Interviewer: The target is a DUF1902 domain-containing protein from Geobacter sp., with this sequence: MKDDRLVYSAEQQINDEHYCISVYCRSDGRHYAKTFLSETDIIINDGSSLEEVLRIHRDLLPLAVTSRRSREILRSPRQELQEA

The starting nanobody, numbered sequentially rather than by an antibody scheme, is: QVQLVESGGGLVQPGGSLRLSCAASGFTLTDYGLYWVRQAPGKGPEWLSHMAARTGTTKYTDSVKGRFTISRDNAKNTLYLQMNSLKPDDTAVYYCVAEKGGEPIISYWGQGTQVTVSS

Folding the sequences together gives this model.
């Protein structure tokens, strides 16, 4: 089993949906925060401490969640075809 | 430890140029799909450009196509965004994102660099 320990959990509501933030501590004392956007889509942010990584993750999670439309537009055939 | 650090932001006049950098550590950029994303004040985030893993194929949203160029320096493990013909509407915090395909898909974000286009 990996040595990463779950040390904190919280929820964040974005656009009427709830997302779980899980913070893990590695054996070297560094931390990462992890959220499943879906069963197959994960966002992870690394940091030096629980407080730092949680702050970073809370700032970035809304961007990741709310930008799905812009990301899909970037991959849209209409947008790919407009300029050379 | 995976880390992305953006730099190169600043204040620039309309019509000017900036080059943003995104230095990666803890992984090899060529194995990841790479993106630039921006968030302007009071707006939702916008995914601007993509560089595909392995092939390096690039795509751009209409708002930046022809003005911005995504590129990668493999020796420095660094992603770039060359921004030309900057407009006040380009004012935003700019983020780089690395996405590892597979099951699950895992994404990592930088903490952002501020770009301000104003006279």
């Amino acid at each position: 089993m990996k040595d990463d320990r779950l040390v904190y959990s919280a929820e964040q509501q974005i656009n009427d949906e709830h997302y779980c933030i899980s913070v893990y501590c590695r054996s070297d004392g560094r931390h990462y925060a992890k959220t499943f956007l879906s069963e197959t889509d994960i966002i992870i942010n690394d940091g030096s401490s629980l407080e730092e990584v949680l702050r970073i993750h809370r700032d970035l999670l809304p961007l990741a969640v709310t930008s799905r439309r812009s990301r899909e537009i970037l991959r849209s055939p209409r947008q790919e075809l407009q300029e050379a | 430890q995976v880390q992305l650090v953006e730099s190169g932001g600043g204040l620039v006049q309309p019509g000017g140029s900036l080059r943003l950098s995104c230095a990666a550590s803890g992984f090899t950029l060529t194995d990841y799909g790479l993106y630039w994303v921006r968030q302007a004040p009071g707006k939702g985030p916008e995914w601007l450009s993509h560089m595909a893993a392995r092939t390096g194929t690039t795509k751009y949203t209409d708002s930046v196509k022809g003005r911005f160029t995504i590129s990668r320096d493999n020796a420095k493990n660094t992603l770039y965004l060359q921004m030309n013909s900057l407009k006040p509407d380009d004012t935003a915090v700019y983020y780089c994102v690395a996405e590892k395909g597979g099951e699950p898909i895992i994404s990592y974000w930088g903490q952002g660099t501020q770009v301000t286009v104003s006279s």

Designer: All structures and outcomes here are model predictions, so experiments might show something different.

Interviewer: What verdict would you give the binder changes Glu103 to Pro and Ser107 to Thr?

Designer: Favourable; predicted binding goes up, and this mutant becomes the incumbent. Both sit in CDR3. Pro103 rests against the target's Thr40, which glutamate only grazes, while Thr107 keeps the backbone hydrogen bonds to target Ile42 and Ile44. Elsewhere, binder Tyr35 gains a hydrogen bond to target Arg75, and binder Trp47 loses one to target Ser70. Proline may stiffen the loop and threonine may favour its strand shape, but their contributions cannot be separated.

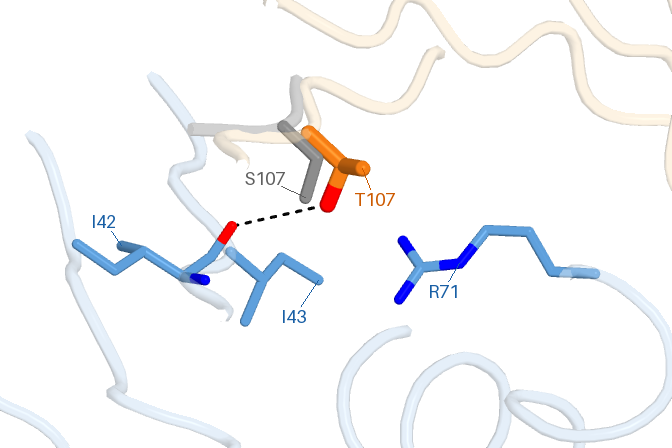
Ser107 to Thr near target Ile42, Ile43 and Arg71, with the old side chain gray, the new one orange and target residues blue. Throughout, dashed lines are the polar contacts of just the one model drawn; the description keeps to bonds found in a majority of the models.

Interviewer: What's the binding outcome of Glu99 to Trp?

Designer: A large predicted reduction. In the incumbent, this CDR3 glutamate forms salt bridges with Arg71 and Arg75 on a target helix. With tryptophan, the binder cannot be placed reliably. A bulky, neutral ring is presumably a poor substitute for a negative charge facing two arginines.

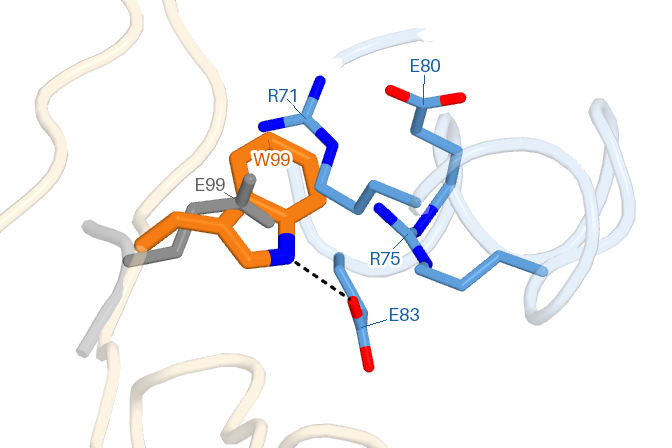
Glu99 to Trp, with target Arg71, Arg75, Glu80 and Glu83.

Interviewer: What is the expected effect of Pro104 to Val with Ile106 to Leu?

Designer: It is expected to diminish binding, so the incumbent stays. Both CDR3 positions keep their target partners: Thr40 and Ile42 for 104, Ile42 and Ile44 for 106. Contact with target Ile43 passes from binder Trp109 to Thr107. These small differences do not clearly explain the decline.

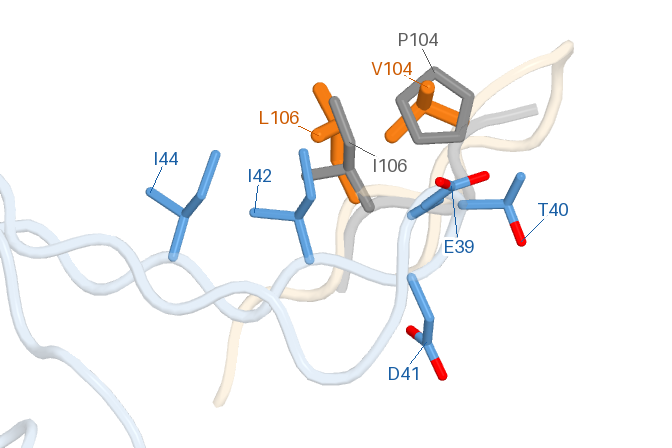
Pro104 to Val and Ile106 to Leu, beside target Thr40, Ile42 and Ile44.

Interviewer: What is your verdict on Tyr35 to Arg with Ile105 to Thr?

Designer: Unfavourable; modelled binding goes down. Tyr35, in CDR1, lies against the target's Arg71, Leu74 and Arg75. Arginine gives up those contacts and brings a positive charge close to Arg71, while Thr105 in CDR3 retains the backbone bonds to target Thr40 and Ile42. Repulsion is a plausible cause, though neither change is isolated.

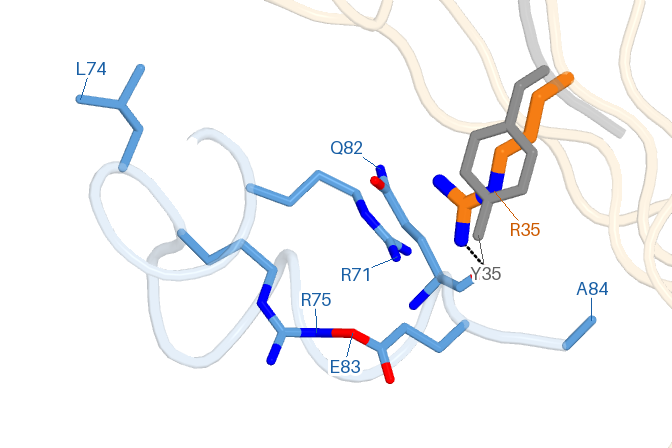
Tyr35 to Arg, with target Arg71, Leu74 and Arg75.

Interviewer: What comes of Tyr35 to Leu with Lys59 to Ser?

Designer: A reduction in predicted binding. Of tyrosine's target partners, Leu35 keeps only Leu74. Lys59, in CDR2, lies along that same leucine and hydrogen-bonds to its backbone, whereas the short serine scarcely reaches it. Binder Trp47 gains contact with Leu74 but lets go of target Ser67. Either change could be loosening the hold on this helix.

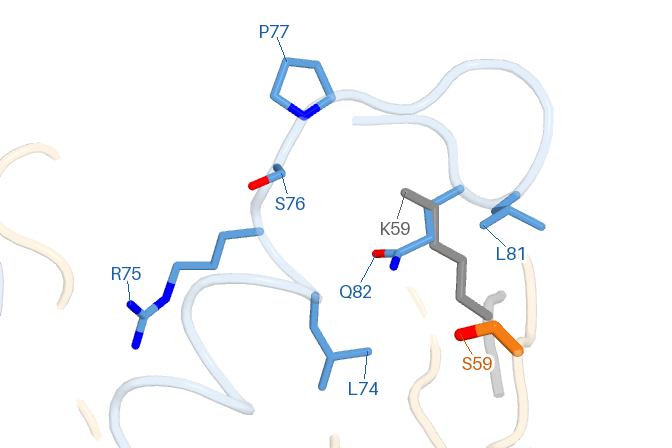
Lys59 to Ser, near target Leu74, Arg75, Ser76 and Pro77.

Interviewer: What effect do you expect from Tyr108 to Phe?

Designer: Essentially none on predicted binding, so the incumbent keeps tyrosine. Either ring at this CDR3 position sits against the target's Ile44, which suggests that the hydroxyl adds little to a hydrophobic contact.

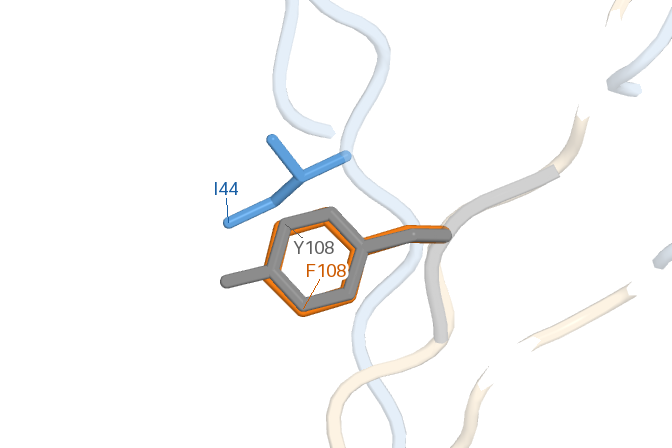
Tyr108 to Phe, beside target Ile44.

Interviewer: How would you judge Tyr35 to Gln with Pro104 to His?

Designer: Unfavourable; computed binding falls. Gln35 only brushes target Arg71 and Leu81, and His104 keeps target Thr40 but loses Ile42. The binder shifts, bringing its His50 and Ala53 to target Leu81, while its Trp47 loses a hydrogen bond to target Ser67 and its Trp109 leaves target Ile43. The new contacts apparently do not make up for the old.

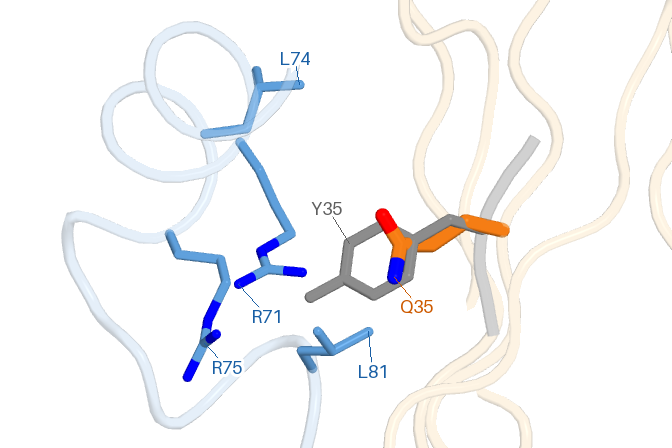
Tyr35 to Gln, with target Arg71, Leu74, Arg75 and Leu81.

Interviewer: What's the outcome of Lys59 to Gly?

Designer: A large reduction in predicted binding, with no dependable bound structure. Glycine has neither the long carbon chain that lies against target Leu74 nor the amino group that can bond to its backbone, and it may also make CDR2 more flexible. As a lone change, it points to a real role for this lysine in the model.

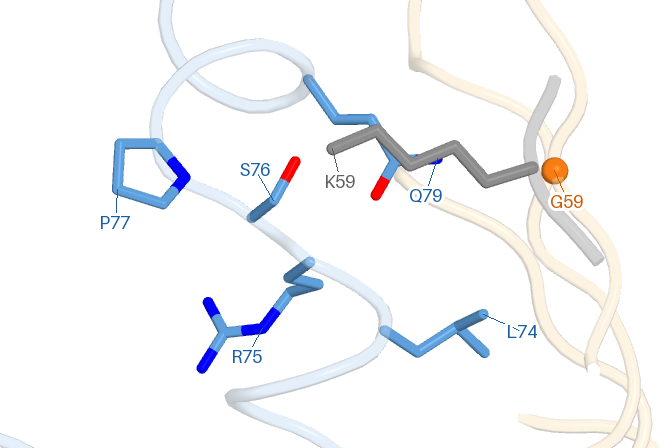
Lys59 to Gly, near target Leu74, Arg75 and Ser76.

Interviewer: What is the expected effect of Lys59 to Tyr?

Designer: It is expected to weaken binding. Tyrosine still leans on the target's Leu74, but the hydrogen bond to that residue's backbone disappears. I infer that bulk alone cannot replace a flexible donor able to reach the end of the helix.

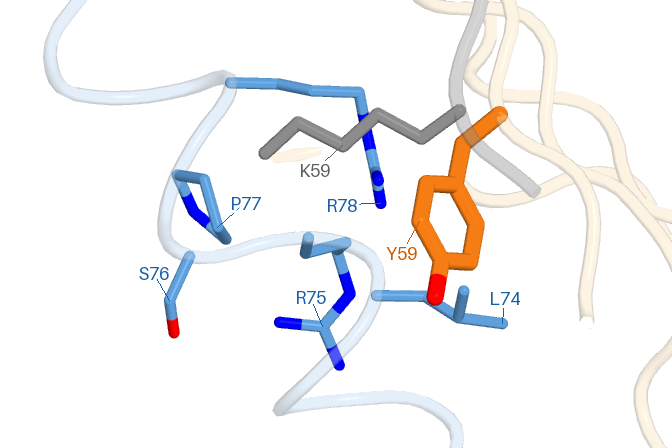
Lys59 to Tyr, with the target stretch from Leu74 to Arg78.

Interviewer: What verdict goes to Tyr35 to Phe with Glu99 to Lys?

Designer: Strongly unfavourable; predicted binding drops sharply, and the complex is too uncertain to read contacts from. Phenylalanine lacks the hydroxyl available to bond with target Arg75, and lysine reverses the charge that pairs with target Arg71 and Arg75. The reversal is a likely contributor, given Glu99 to Trp, but this mutant cannot apportion the loss.

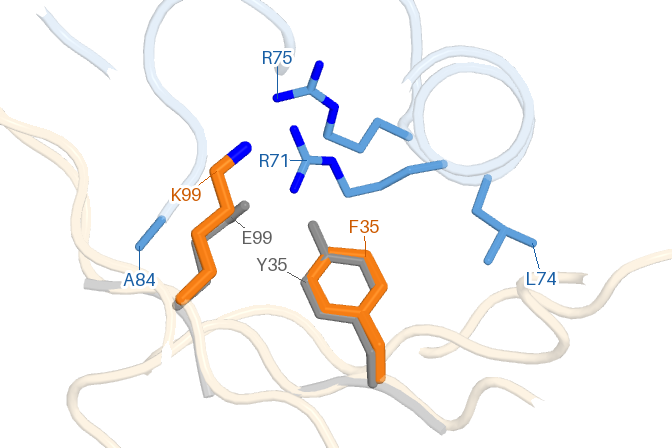
Tyr35 to Phe and Glu99 to Lys, near target Arg71, Leu74 and Arg75.

Interviewer: What's the binding outcome of Tyr35 to Met with Ile105 to Met?

Designer: A predicted reduction. Met35 touches target Arg71 but loses Leu74 and Arg75, although binder Trp47 picks up Leu74. Met105 preserves the backbone bonds to target Thr40 and Ile42. Two flexible side chains may fit less snugly, but the contacts do not settle the cause.

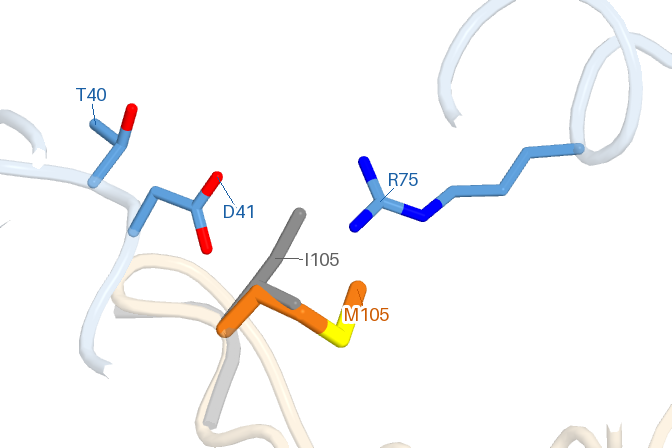
Ile105 to Met, with target Thr40, Asp41 and Arg75.

Interviewer: What do you expect from Pro104 to Arg with Ile106 to Leu?

Designer: Weaker predicted binding. Both positions keep their partners, and Arg104 also reaches target Phe36. Binder Thr107 gains contacts with target Ile43 and Arg71, while binder Trp109 loses Ile43 and Trp47 loses its bond to the backbone of target Ser67. The added contacts bring no net benefit, perhaps because proline's rigidity is gone or leucine's shape suits the strand less well.

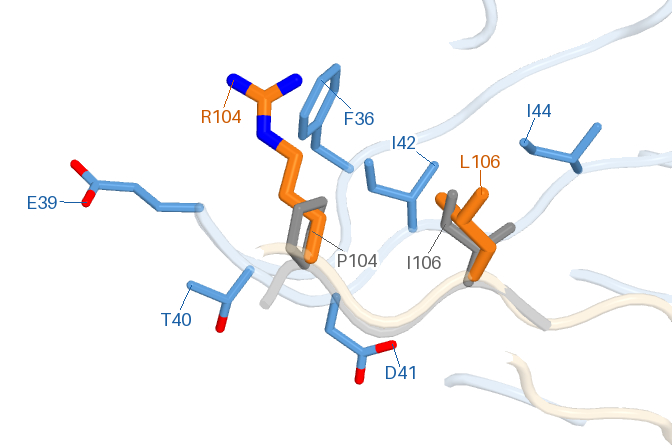
Pro104 to Arg and Ile106 to Leu, beside target Phe36, Thr40, Ile42 and Ile44.

Interviewer: And your verdict on Lys59 to Leu with Pro103 to Asp?

Designer: Unfavourable; modelled binding goes down. No trustworthy arrangement emerges, so the explanation is tentative. Leucine's side chain cannot hydrogen-bond to the backbone of target Leu74, and aspartate replaces the proline ring that rests on target Thr40. The incumbent is still the first mutant.

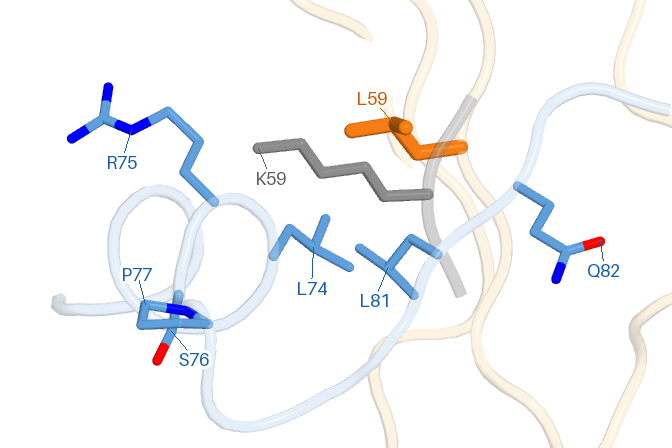
Lys59 to Leu, near target Leu74, Arg75, Ser76 and Pro77.

Interviewer: What's the outcome of Leu29 to Ile?

Designer: An improvement in predicted binding, making this the incumbent. Neither residue at this CDR1 position keeps a consistent contact with the target. Elsewhere, binder Lys59 gains a hydrogen bond to the backbone of target Ser76, and binder Tyr35 loses its bond to target Arg75. The effect may be indirect, through loop shape; the contacts alone do not explain it.

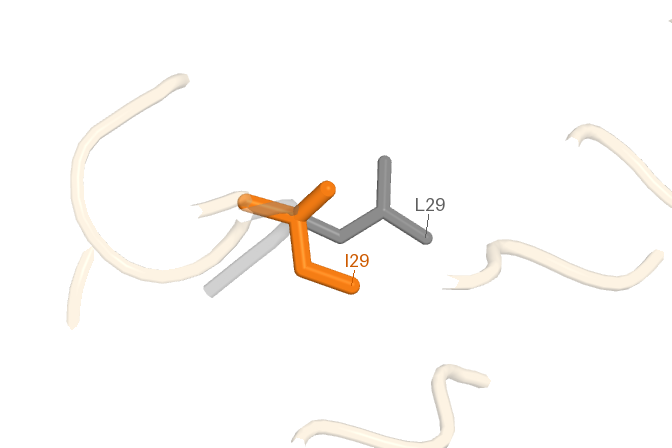
Leu29 to Ile, with no target residue near enough to be drawn.

Interviewer: What is the expected effect of Tyr35 to Asn with Ile106 to Val?

Designer: It is expected to enhance binding greatly, and both changes join the incumbent. Tyr35 lies against target Arg71, Leu74 and Arg75, whereas Asn35 merely skims Arg75. Val106 keeps target Ile42 and Ile44. Binder Trp47 gains contact with target Leu74 and regains its backbone bond to target Ser70, while binder Lys59 trades the backbone of target Ser76 for that of Arg75. A small polar residue may let the helix settle better, and valine suits a strand, but the credit belongs to the pair.

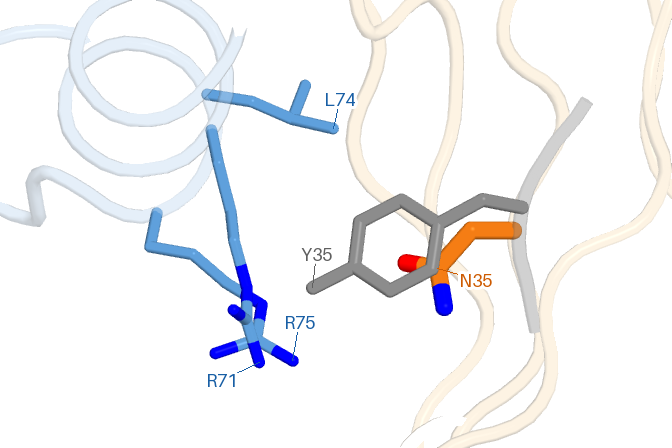
Tyr35 to Asn, with target Arg71, Leu74 and Arg75.

Interviewer: What verdict would you give Ile105 to Arg with Thr107 to Ser?

Designer: Neutral; predicted binding is flat, and the incumbent stays. Both positions retain their backbone bonds, 105 to target Thr40 and Ile42, and 107 to target Ile42 and Ile44. Arg105 comes near the target's Arg71 and Arg75 without an evident net penalty, possibly because the main chain does most of the work here.

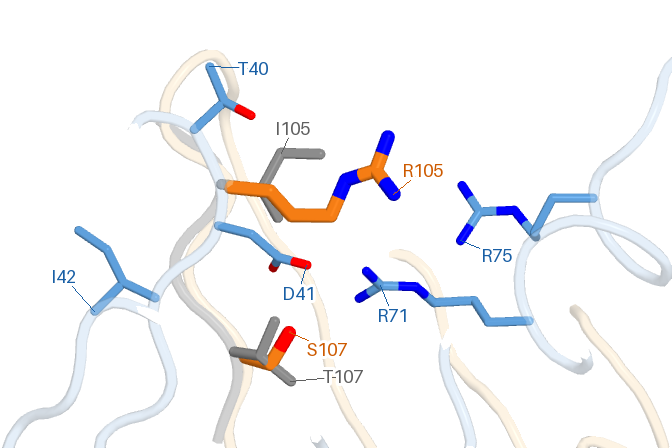
Ile105 to Arg and Thr107 to Ser, near target Thr40, Ile42, Arg71 and Arg75.

Interviewer: What comes of His50 to Trp with Ile105 to Trp?

Designer: A large reduction in computed binding. His50, in CDR2, touches target Leu74 and Arg75, but Trp50 keeps only Leu74. Trp105 holds its backbone bonds and now presses against Arg75. Binder Trp47 loses hydrogen bonds to target Ser67 and Ser70, and binder Lys59 loses its bond to target Arg75. One or both large rings may crowd the helix out of position.

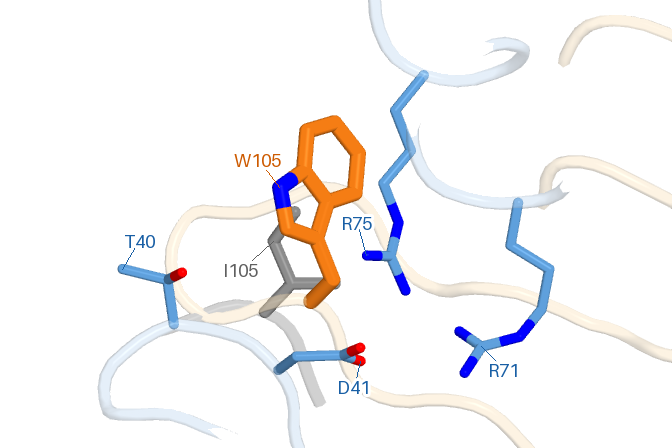
Ile105 to Trp, with target Thr40, Asp41, Arg71 and Arg75.

Interviewer: What effect do you expect from Pro103 to His with Pro104 to Gly?

Designer: It is expected to diminish binding, so both prolines stay. They rest on target Thr40, with Pro104 also covering Ile42, while their replacements make only glancing contact with Thr40. The pair probably costs both nonpolar contact and loop rigidity.

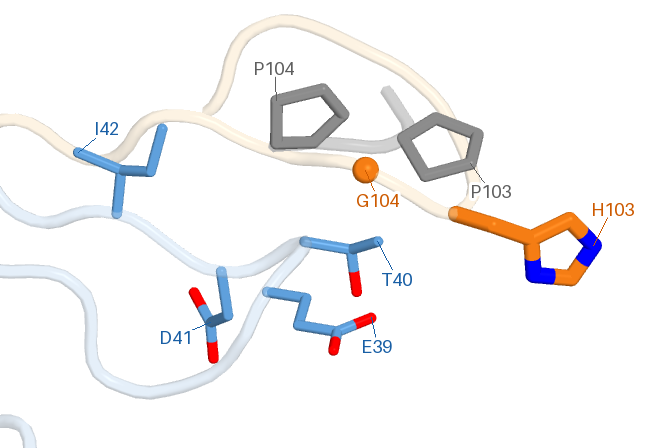
Pro103 to His and Pro104 to Gly, beside target Glu39, Thr40, Asp41 and Ile42.

Interviewer: Which design is best overall?

Designer: The one carrying Leu29 to Ile, Tyr35 to Asn, Glu103 to Pro, Ile106 to Val and Ser107 to Thr. It is predicted to bind far better than the start, with a confidently modelled interface. Its sequence is: QVQLVESGGGLVQPGGSLRLSCAASGFTITDYGLNWVRQAPGKGPEWLSHMAARTGTTKYTDSVKGRFTISRDNAKNTLYLQMNSLKPDDTAVYYCVAEKGGPPIVTYWGQGTQVTVSS

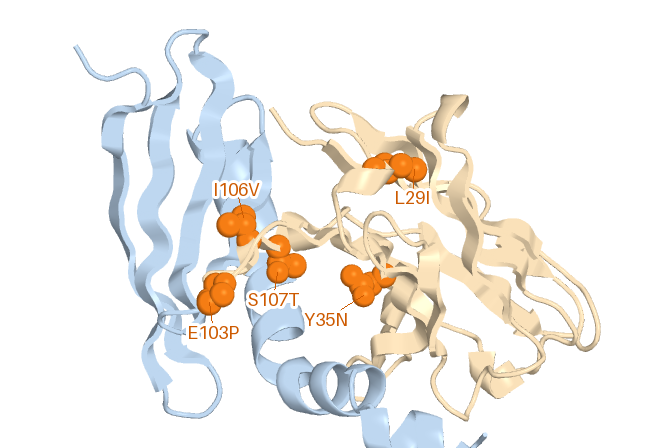
The whole final complex, with the target pale blue, the binder pale orange and side chains that differ from the start as orange spheres.

Interviewer: What does this target want from a binder?

Designer: The predictions favour a CDR3 that pairs like a strand with target Thr40, Ile42 and Ile44, through the backbones of binder positions 105 and 107. The preferred loop has prolines at 103 and 104, valine at 106 and an aromatic ring at 108.

Along the target's helix, they favour a negative charge at binder position 99 facing target Arg71 and Arg75, and lysine at binder position 59 to reach the backbone near the helix's end. Single changes support both. Isoleucine is preferred at binder position 29, away from the interface, while the case for Asn35 rests on its pairing with Val106.

The framework also contributes, though no mutant probes it. Binder Trp47 spans target Ser67 to Leu74, and binder Pro45, Tyr95 and Trp109 cover the hydrophobic patch around target Leu63.

The predictions argue against replacing the binder's Glu99 or Lys59. Less certainly, since the changes come in pairs, they also disfavour giving up Pro104, or placing arginine at 35, leucine at 106, or tryptophans at both 50 and 105.